Mutations in a minibinder against Staphylococcus PtpB

The binder covers a patch of loops and helix on PtpB, a low molecular weight protein-tyrosine-phosphatase from Staphylococcus. The patch combines methionine, isoleucine, leucine and phenylalanine side chains with histidines, hydroxyl groups and charged residues. The binder has 89 residues and meets this surface mainly through its third and fourth helices. Every structure and binding effect here is computed, not measured.

Target sequence: MRIIFVCTGNTCRSPMAEGIAKSVMPEHDIASRGIMAHQQQPLAQNTQRLLHQNGYPQKEHSEPLTEKDVNADIILTMTPDHTHLIRSIYGNDVNVQTLTSFVGSNGYVKDPFGGSIAVYEETFKQLKDLVLKLKDQIPEA

Starting binder sequence: SEKKKKELKEAMDKPMEENREGKGNAETYLKLKEKIGQFDLSEEQKRFVDIQIKKLMKIAEAEEPSEEEKILRRAILGLLGEFLKRLVA

Modelled complex:
């Protein structure tokens, strides 16, 4: 399946989810995008550090969400606001929902930007738990 | 640069406060667009901001926005708020 994780800038949250998912679900086509991403921005240093420390792959730079991405099998957003914006921009027939909603968890993945390494570690732990639940709910190829 | 950052934060705070009160004002959104424009944005980011501000202004024209419009207003302001944190960092 083609699975795309989406946040605002594609530097903090969605690259974490991508790196974790590529490691635990290597049979799936995993990517990440940002609704308002500037192309070619480096990942947040704390995101890079956490992915590296855990041996997870990391993308080279941020990528914006575009019309080419809306045909993915599923788009998984960090927050409900991201979901509403994607539907507003690309249509209500896009297969999109929050990652937390998809796996049956409460809440959403808050923006860690501007926070300490401890805040990023909490985000990373949250995303790892959510992606492991995602793996359990998605059919194997 | 410190003055620009302070003015941008103030320009973002006002529409966020109005939204929590169930309101929206076109003048507030135009001011926000003006302050964002003082920063160095890519052409794609400039276009995105312009489109989102136009959506906010269209919602502000309604005497009583629909539930769908209120949800969209909150989502746009939330996304812009996250973007602005990165811009003024």
């Amino acid at each position: 399946m083609r699975i795309i994780f989406v946040c605002t800038g594609n530097t903090c949250r969605s690259p974490m989810a991508e790196g974790i998912a590529k490691s635990v679900m290597p049979e799936h086509d995993i990517a990440s995008r940002g609704i308002m991403a500037h192309q070619q921005q480096p990942l947040a240093q704390n995101t890079q550090r956490l992915l590296h420390q855990n041996g997870y792959p990391q993308k080279e730079h941020s990528e914006p969400l575009t019309e080419k991405d809306v045909n993915a099998d599923i788009i998984l957003t960090m927050t409900p606001d991201h979901t509403h914006l994607i539907r507003s921009i690309y249509g209500n027939d896009v297969n999109v929902q929050t990652l937390t909603s998809f796996v049956g968890s409460n809440g959403y993945v808050k923006d860690p930007f501007g926070g300490s390494i401890a805040v990023y570690e909490e985000t990373f732990k949250q995303l790892k738990d959510l992606v492991l639940k995602l793996k359990d709910q998605i059919p194997e190829a | 640069s410190e003055k620009k950052k302070k003015e941008l934060k103030e320009a973002m705070d006002k529409p966020m406060e109005e939204n929590r009160e169930g309101k929206g004002n076109a003048e507030t959104y135009l001011k926000l667009k003006e302050k964002i424009g003082q920063f160095d944005l890519s052409e794609e980011q400039k276009r995105f901001v312009d489109i989102q501000i136009k959506k906010l202004m269209k919602i502000a024209e309604a005497e009583e926005p629909s539930e769908e419009e209120k949800i969209l207003r909150r989502a746009i302001l939330g996304l812009l708020g996250e973007f602005l944190k990165r811009l003024v960092a």

At the start, binder helix 3 lies against target Ile35, Met36, His38, Ser88 and Ile89. Helix 4 runs from target Asp81, His84 and Leu85, past Met36, to Thr8, Arg13, Asp111 and Phe113. Each round mutates the reference, meaning the best design so far, and is compared with it.

Round 1 is mutant L79F; predicted target binding is greatly diminished. Leu79, on binder helix 4, rests against target Thr8, Ile35, Met36 and Leu85, and phenylalanine touches the same residues. Hydrogen bonds appear elsewhere, but binder Ala75 loses target Leu85 and binder Leu80 loses target Met36. The ring is probably too bulky for its neighbours to stay seated. Leu79 stays.

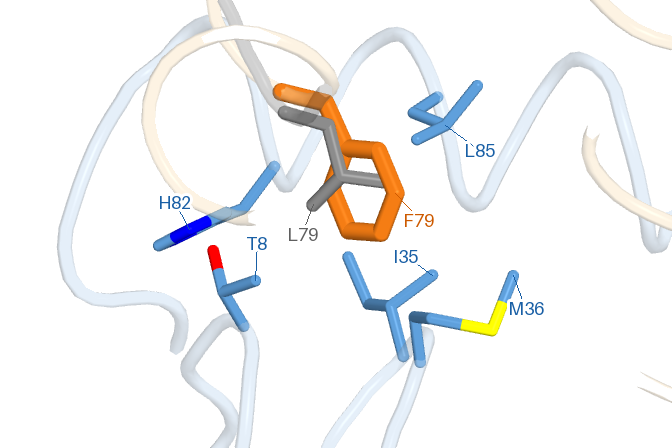
L79F beside target Thr8, Ile35, Met36 and Leu85, with the old side chain gray, the new one orange and target residues blue. Dashes in these pictures mark polar contacts in a single prediction; the text follows the consensus of the predictions, so the two can differ.

In round 2, L80Y and E82K are introduced together and are a setback for predicted binding. In the reference, binder Leu80 touches target Met36, while binder Glu82 hydrogen-bonds to target Thr8 and forms a salt bridge with Arg13. The variant docks differently: Tyr80 has no lasting partner, and Lys82 meets target Asn71 and Asp73. Reversing a charge beside an arginine could disfavor the original placement, though the two mutations are not separated. Neither is kept.

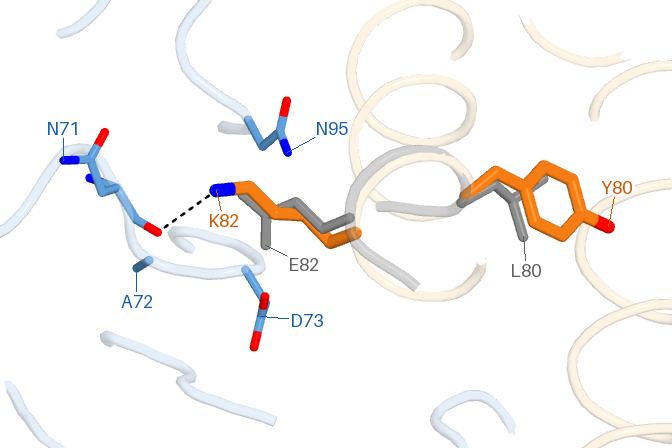
E82K and L80Y with target Asn71, Ala72, Asp73 and Asn95, the old binder laid onto the new pose.

Round 3 sets the E44H variant against the reference, and its computed binding is superior. Glu44, on binder helix 3, makes no persistent contact. Histidine hydrogen-bonds to the backbone of target Ile35 and leans on Pro64, and binder Ile76 now reaches target Leu85. A ring that offers both a flat face and a hydrogen bond seems well suited to these target loops. E44H is carried forward.

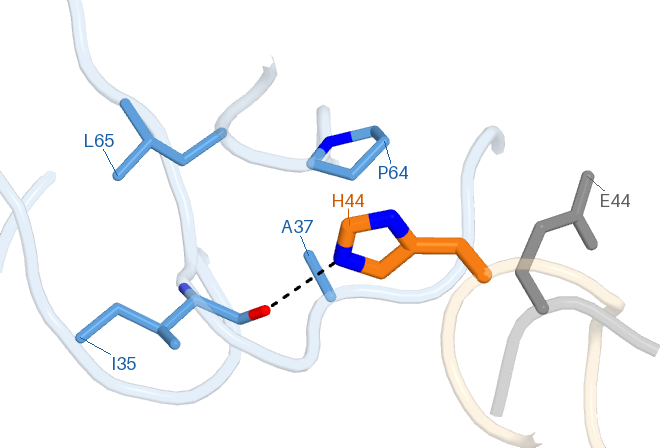
E44H among target Ile35, Ala37, Pro64 and Leu65.

In round 4, the outcome of H44I with F83V is a predicted loss of binding. Binder Ile44 cannot make the side-chain hydrogen bond to target Ile35, and it also lets go of Pro64. Binder Val83 still touches target Met36, as phenylalanine does, but binder Leu79 and Leu80 come away from that methionine while Val49 picks it up. Either mutation could contribute, and the reference keeps His44 and Phe83.

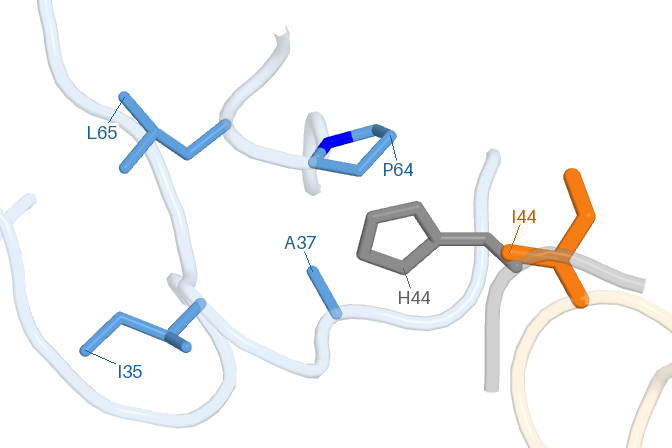
H44I with target Ile35, Ala37, Pro64 and Leu65.

Carrying E82Q and F83L in round 5, the binder is severely impaired in modelled binding. It cannot be placed reliably on the target, so no new contacts can be read. Glutamine lacks the charge that pairs binder Glu82 with target Arg13, and leucine replaces the ring that binder Phe83 lays against target Met36. The missing charge is a reasonable suspect, but its share is unknown. Both mutations are dropped.

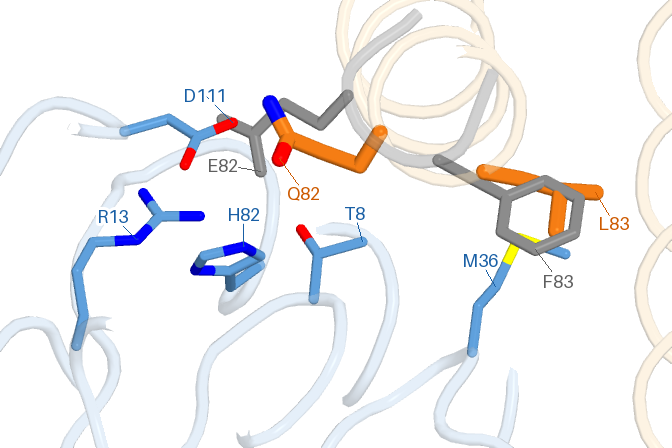
E82Q and F83L laid onto the earlier design's pose, near target Thr8, Arg13, Met36 and Asp111.

With L79S in place for round 6, the prediction is that the binder plausibly binds far worse. No dependable bound arrangement emerges. Serine is small and polar, and it would probably leave poorly covered the nonpolar surface of target Ile35, Met36 and Leu85 that leucine occupies. The reference is unchanged.

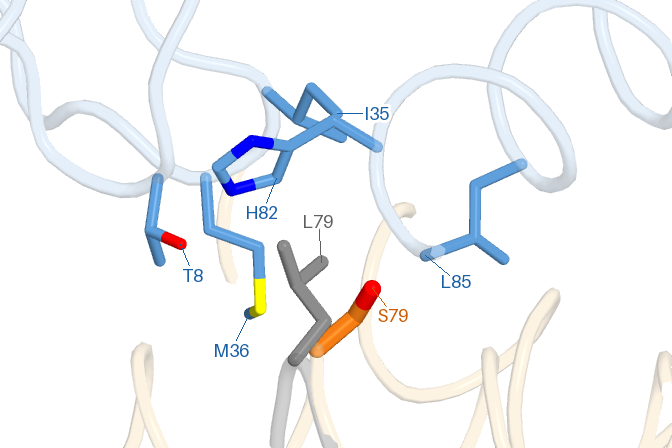
L79S laid onto the earlier design's pose, with target Thr8, Ile35, Met36 and Leu85.

Round 7 is mutant L79Q; predicted binding is sharply diminished, and the binder's position is again uncertain. Glutamine is much nearer to leucine in size than serine is, so lost volume alone is an unlikely explanation. The inference is that this largely hydrophobic site repays little of the cost of taking a polar group out of water. Binder Leu79 is retained.

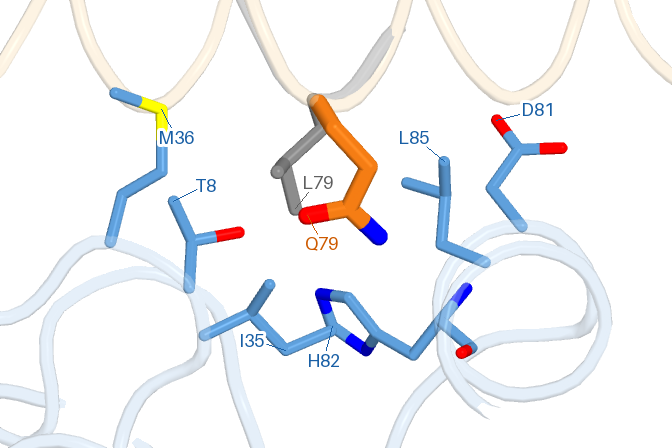
L79Q laid onto the earlier design's pose, with target Thr8, Ile35, Met36, Asp81, His82 and Leu85.

Introduced in round 8, F48I is an improvement for predicted binding. Phe48, on binder helix 3, contacts target Ile35, Met36 and Ile89, and isoleucine keeps Met36 and Ile89. Binder Arg47 gains a salt bridge with target Glu67, and binder Lys55 gains a hydrogen bond to the backbone of target Ser88, although binder Leu80 leaves Met36. The smaller hydrophobic side chain may let the helix settle within reach of these polar partners. F48I joins E44H in the reference.

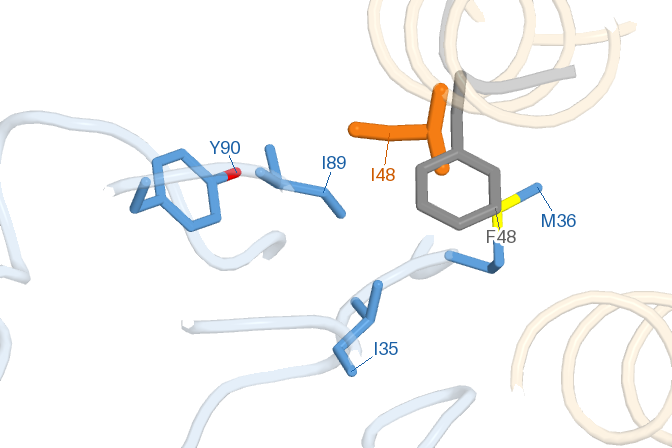
F48I against target Ile35, Met36, Ile89 and Tyr90.

Round 9 compares the R74K variant with the reference, and its computed binding is indistinguishable. Arginine and lysine at this helix 4 position both form a salt bridge with target Asp81. Either way of presenting a positive charge appears to serve, and binder Arg74 stays.

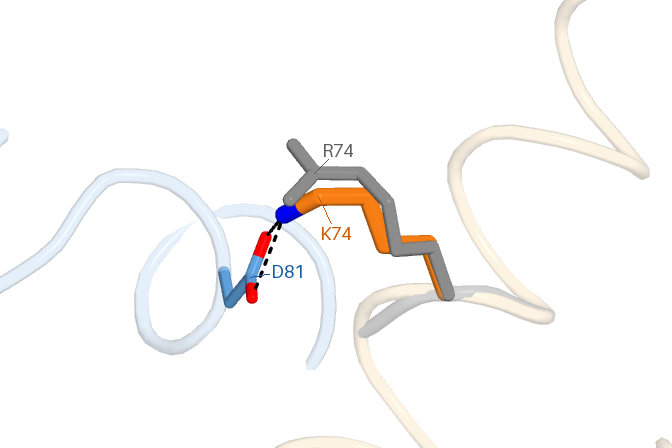
R74K next to target Asp81.

In round 10, the outcome of E82Y is a loss of predicted binding. Tyrosine only grazes target Asp111, and the glutamate's hydrogen bond to target Thr8 and salt bridge with Arg13 are gone. Added packing around target Ser88 and Ile89 comes with a lost hydrogen bond from binder Lys55. A large neutral ring seems a poor substitute for a carboxylate in this polar site. E82Y is set aside.

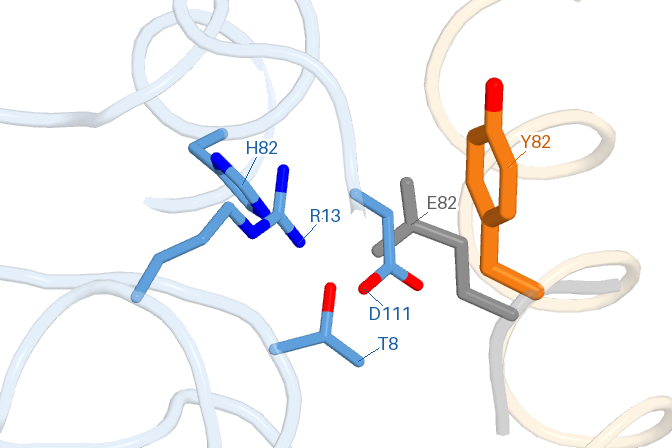
E82Y with target Thr8, Arg13, His82 and Asp111.

Carrying K55Y in round 11, the binder is essentially unchanged in modelled binding. Binder Lys55 hydrogen-bonds to both the side chain and the backbone of target Ser88. Tyrosine keeps the backbone bond and lies against the serine. Binder Ile51 and Gln52 gain packing while Gln45, Ala75 and Ile76 lose some, and these changes may roughly cancel. Lys55 remains.

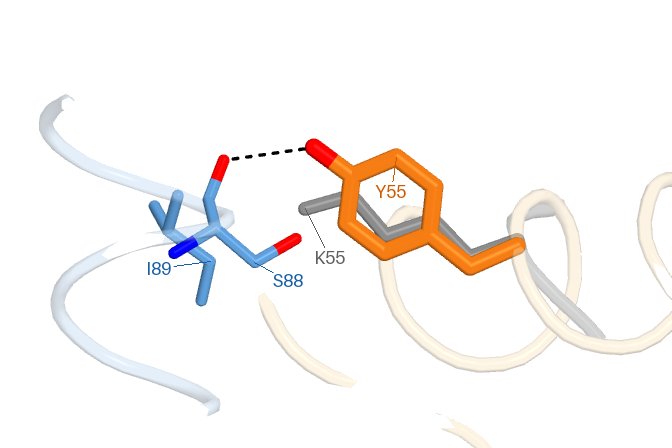
K55Y beside target Ser88 and Ile89.

With A89M in place for round 12, the binder is expected to bind about the same. Its C-terminal alanine touches target Phe113, and methionine extends that contact to Gly114, while binder Ile48 loses target Ile89. A flexible side chain at the end of the chain probably gains little from the extra surface. The mutation is not kept.

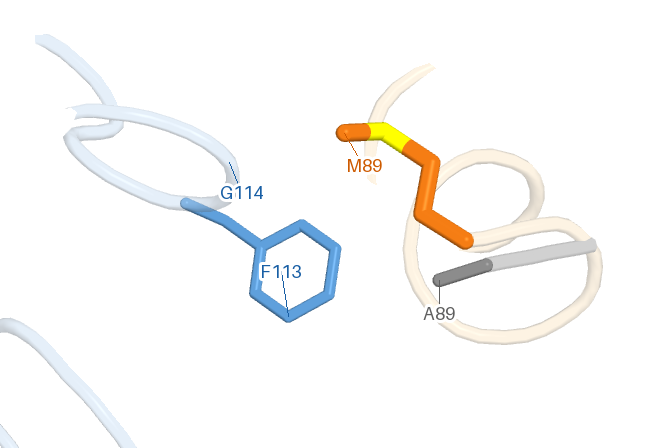
A89M beside target Phe113 and Gly114.

Round 13 is mutant I48K; predicted target binding is diminished. Lysine still touches target Met36, and it hydrogen-bonds to target Tyr90 and the backbones of Ile35 and Leu65. It gives up target Ile89, however, and binder Gln45 loses its packing against Met36. Tucking a charge among hydrophobic residues likely costs more than the new hydrogen bonds return. Binder Ile48 stays.

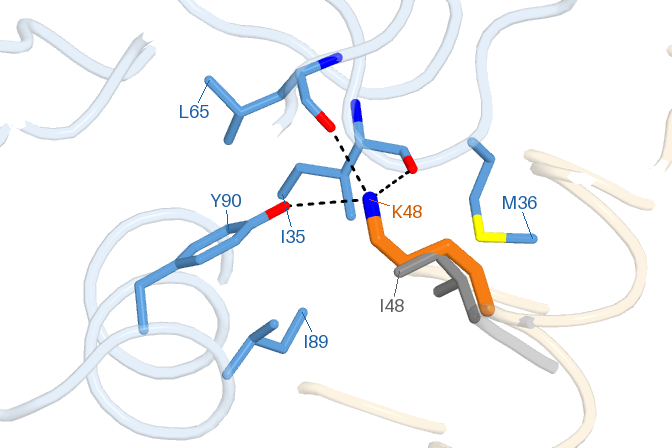
I48K among target Ile35, Met36, Leu65, Ile89 and Tyr90.

Introduced in round 14, E82L is a large setback for computed binding. Leucine stays against target Asp111 but can make neither the hydrogen bond to target Thr8 nor the salt bridge with Arg13. The variant is rid of the like-charge approaches of binder Glu82 to Asp111 and binder Arg86 to Arg13, which suggests that the glutamate's polar bonds are worth more than those repulsions cost. Glu82 is retained.

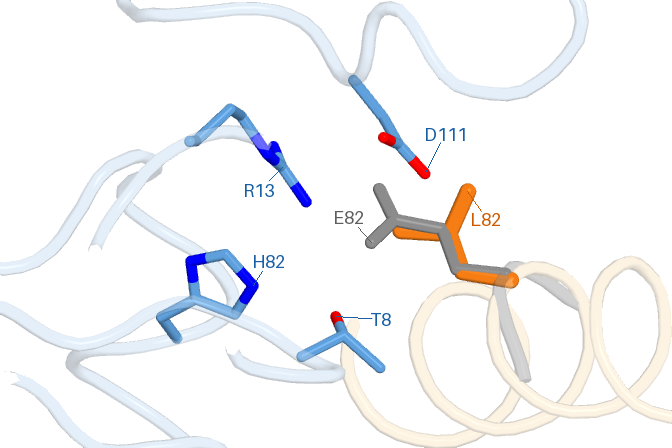
E82L with target Thr8, Arg13, His82 and Asp111.

Round 15 sets a variant with A26P and R74K against the reference, and their predicted binding cannot be told apart. Position 26, on binder helix 2, has no regular contact with the target as either alanine or proline. Binder Lys74 preserves the salt bridge to target Asp81, as it does alone, and binder Leu72 comes against target Ser88 without evident benefit. Neither mutation is carried forward.

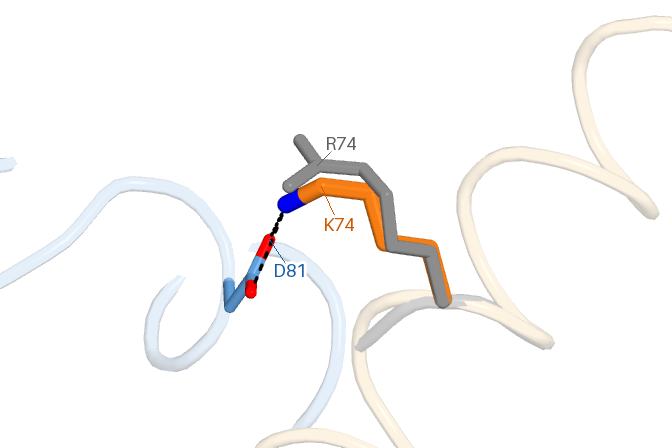
R74K shown with target Asp81.

In round 16, the outcome of L79V with L84V is a predicted gain in binding. Binder Val79 keeps target Thr8, Met36 and Leu85, releases Ile35, and adds Asp81 and His82. Binder position 84 has no sustained target contact before or after. On helix 3, Ile51 gains target Ile89 and Gln52 gains target Met36 and Leu85, while binder Gln45, Ala75 and Ile76 shed some packing. A shorter side chain at 79 that is still hydrophobic may let the helices seat more closely, but L84V could act through the binder's own fold, so the credit belongs to the pair. Both enter the reference.

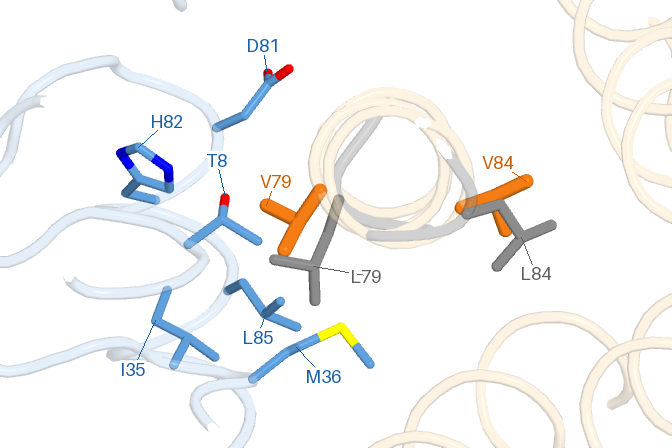
L79V and L84V with target Thr8, Ile35, Met36, Asp81, His82 and Leu85.

Carrying Q45Y in round 17, the binder is impaired in modelled binding. Binder Gln45 hydrogen-bonds to the backbone of target Met36 and lies along Ala37 and His38. Tyrosine bonds instead to the backbones of Ala37 and His38 and spreads onto target Pro64. Meanwhile binder His44 loses both target Ile35 and Pro64, and binder Ser42 loses target His38. The ring appears to make its contacts at its neighbours' expense. Gln45 stays.

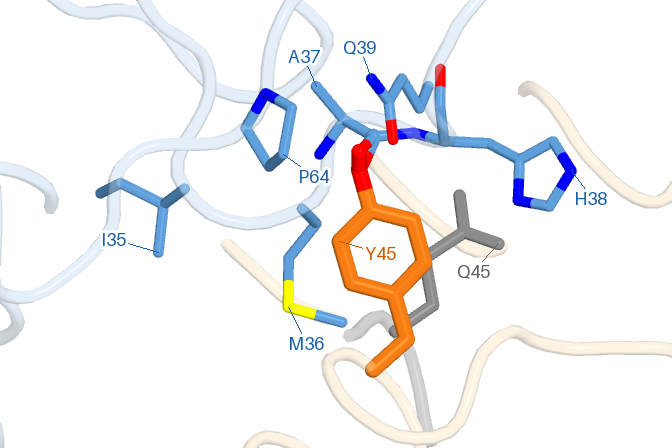
Q45Y along target Ile35, Met36, Ala37, His38 and Pro64.

With L72T in place for round 18, the prediction is that the binder plausibly binds the same. Binder Leu72 rests on target Ser88, which the shorter threonine only brushes, and binder Ala75 picks up target His84. The leucine's contact seems to be minor or easily offset. The reference keeps Leu72.

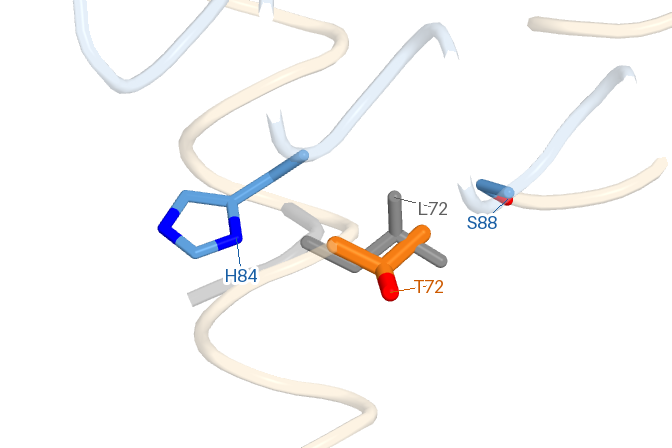
L72T near target His84 and Ser88.

Round 19 is mutant I48L; predicted target binding is preserved. Leucine holds target Met36 but not Ile89. Binder Gln52 and Val79 also lose Met36, and Val79 loses target Thr8, so the contacts alone do not explain the even result. It does fit a preference at binder position 48 for a medium-sized aliphatic side chain over a ring or a charge. Ile48 is retained.

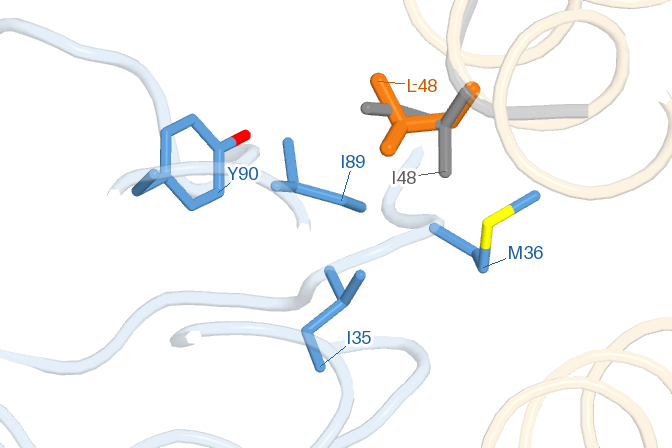
I48L against target Ile35, Met36, Ile89 and Tyr90.

The best design overall is the reference from round 16, which carries E44H, F48I, L79V and L84V. Its predicted binding is far better than that of the start, and its interface is modelled with confidence.

Final binder sequence: SEKKKKELKEAMDKPMEENREGKGNAETYLKLKEKIGQFDLSEHQKRIVDIQIKKLMKIAEAEEPSEEEKILRRAILGVLGEFVKRLVA

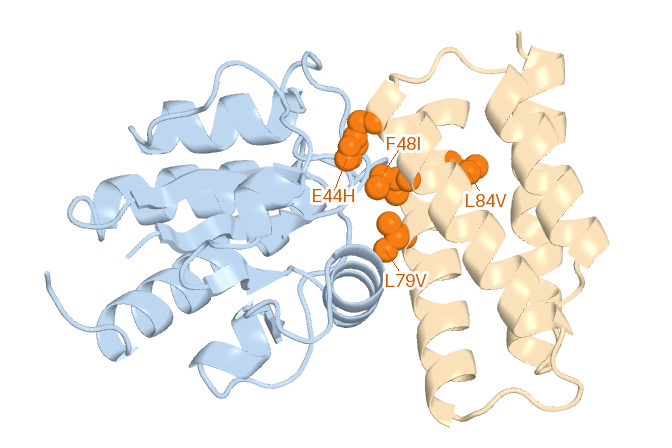
The whole final complex, with the target pale blue, the binder pale orange and the side chains that differ from the start as orange spheres.

Against this face of PtpB, the predictions favor compact aliphatic side chains over target Met36, Leu85 and Ile89. Binder position 48 does best with isoleucine or leucine. Position 79 suits leucine, or better still valine when accompanied by L84V. Beside this hydrophobic centre, they favor glutamate at binder position 82, bonded to target Thr8 and Arg13 despite the nearby Asp111. Along the target loop from Ile35 to His38, they favor histidine at binder position 44 and glutamine at 45, each hydrogen-bonding to the target backbone.

Binder Arg47 and Arg74 supply positive partners for target Glu67 and Asp81, with lysine serving equally at 74, and binder positions 55, 72 and 89 tolerate the substitutions tried. The predictions disfavor an aromatic or polar residue at 79, phenylalanine or lysine at 48, loss of the carboxylate at 82, and a bulky ring at 45, even where the substitute makes new contacts of its own.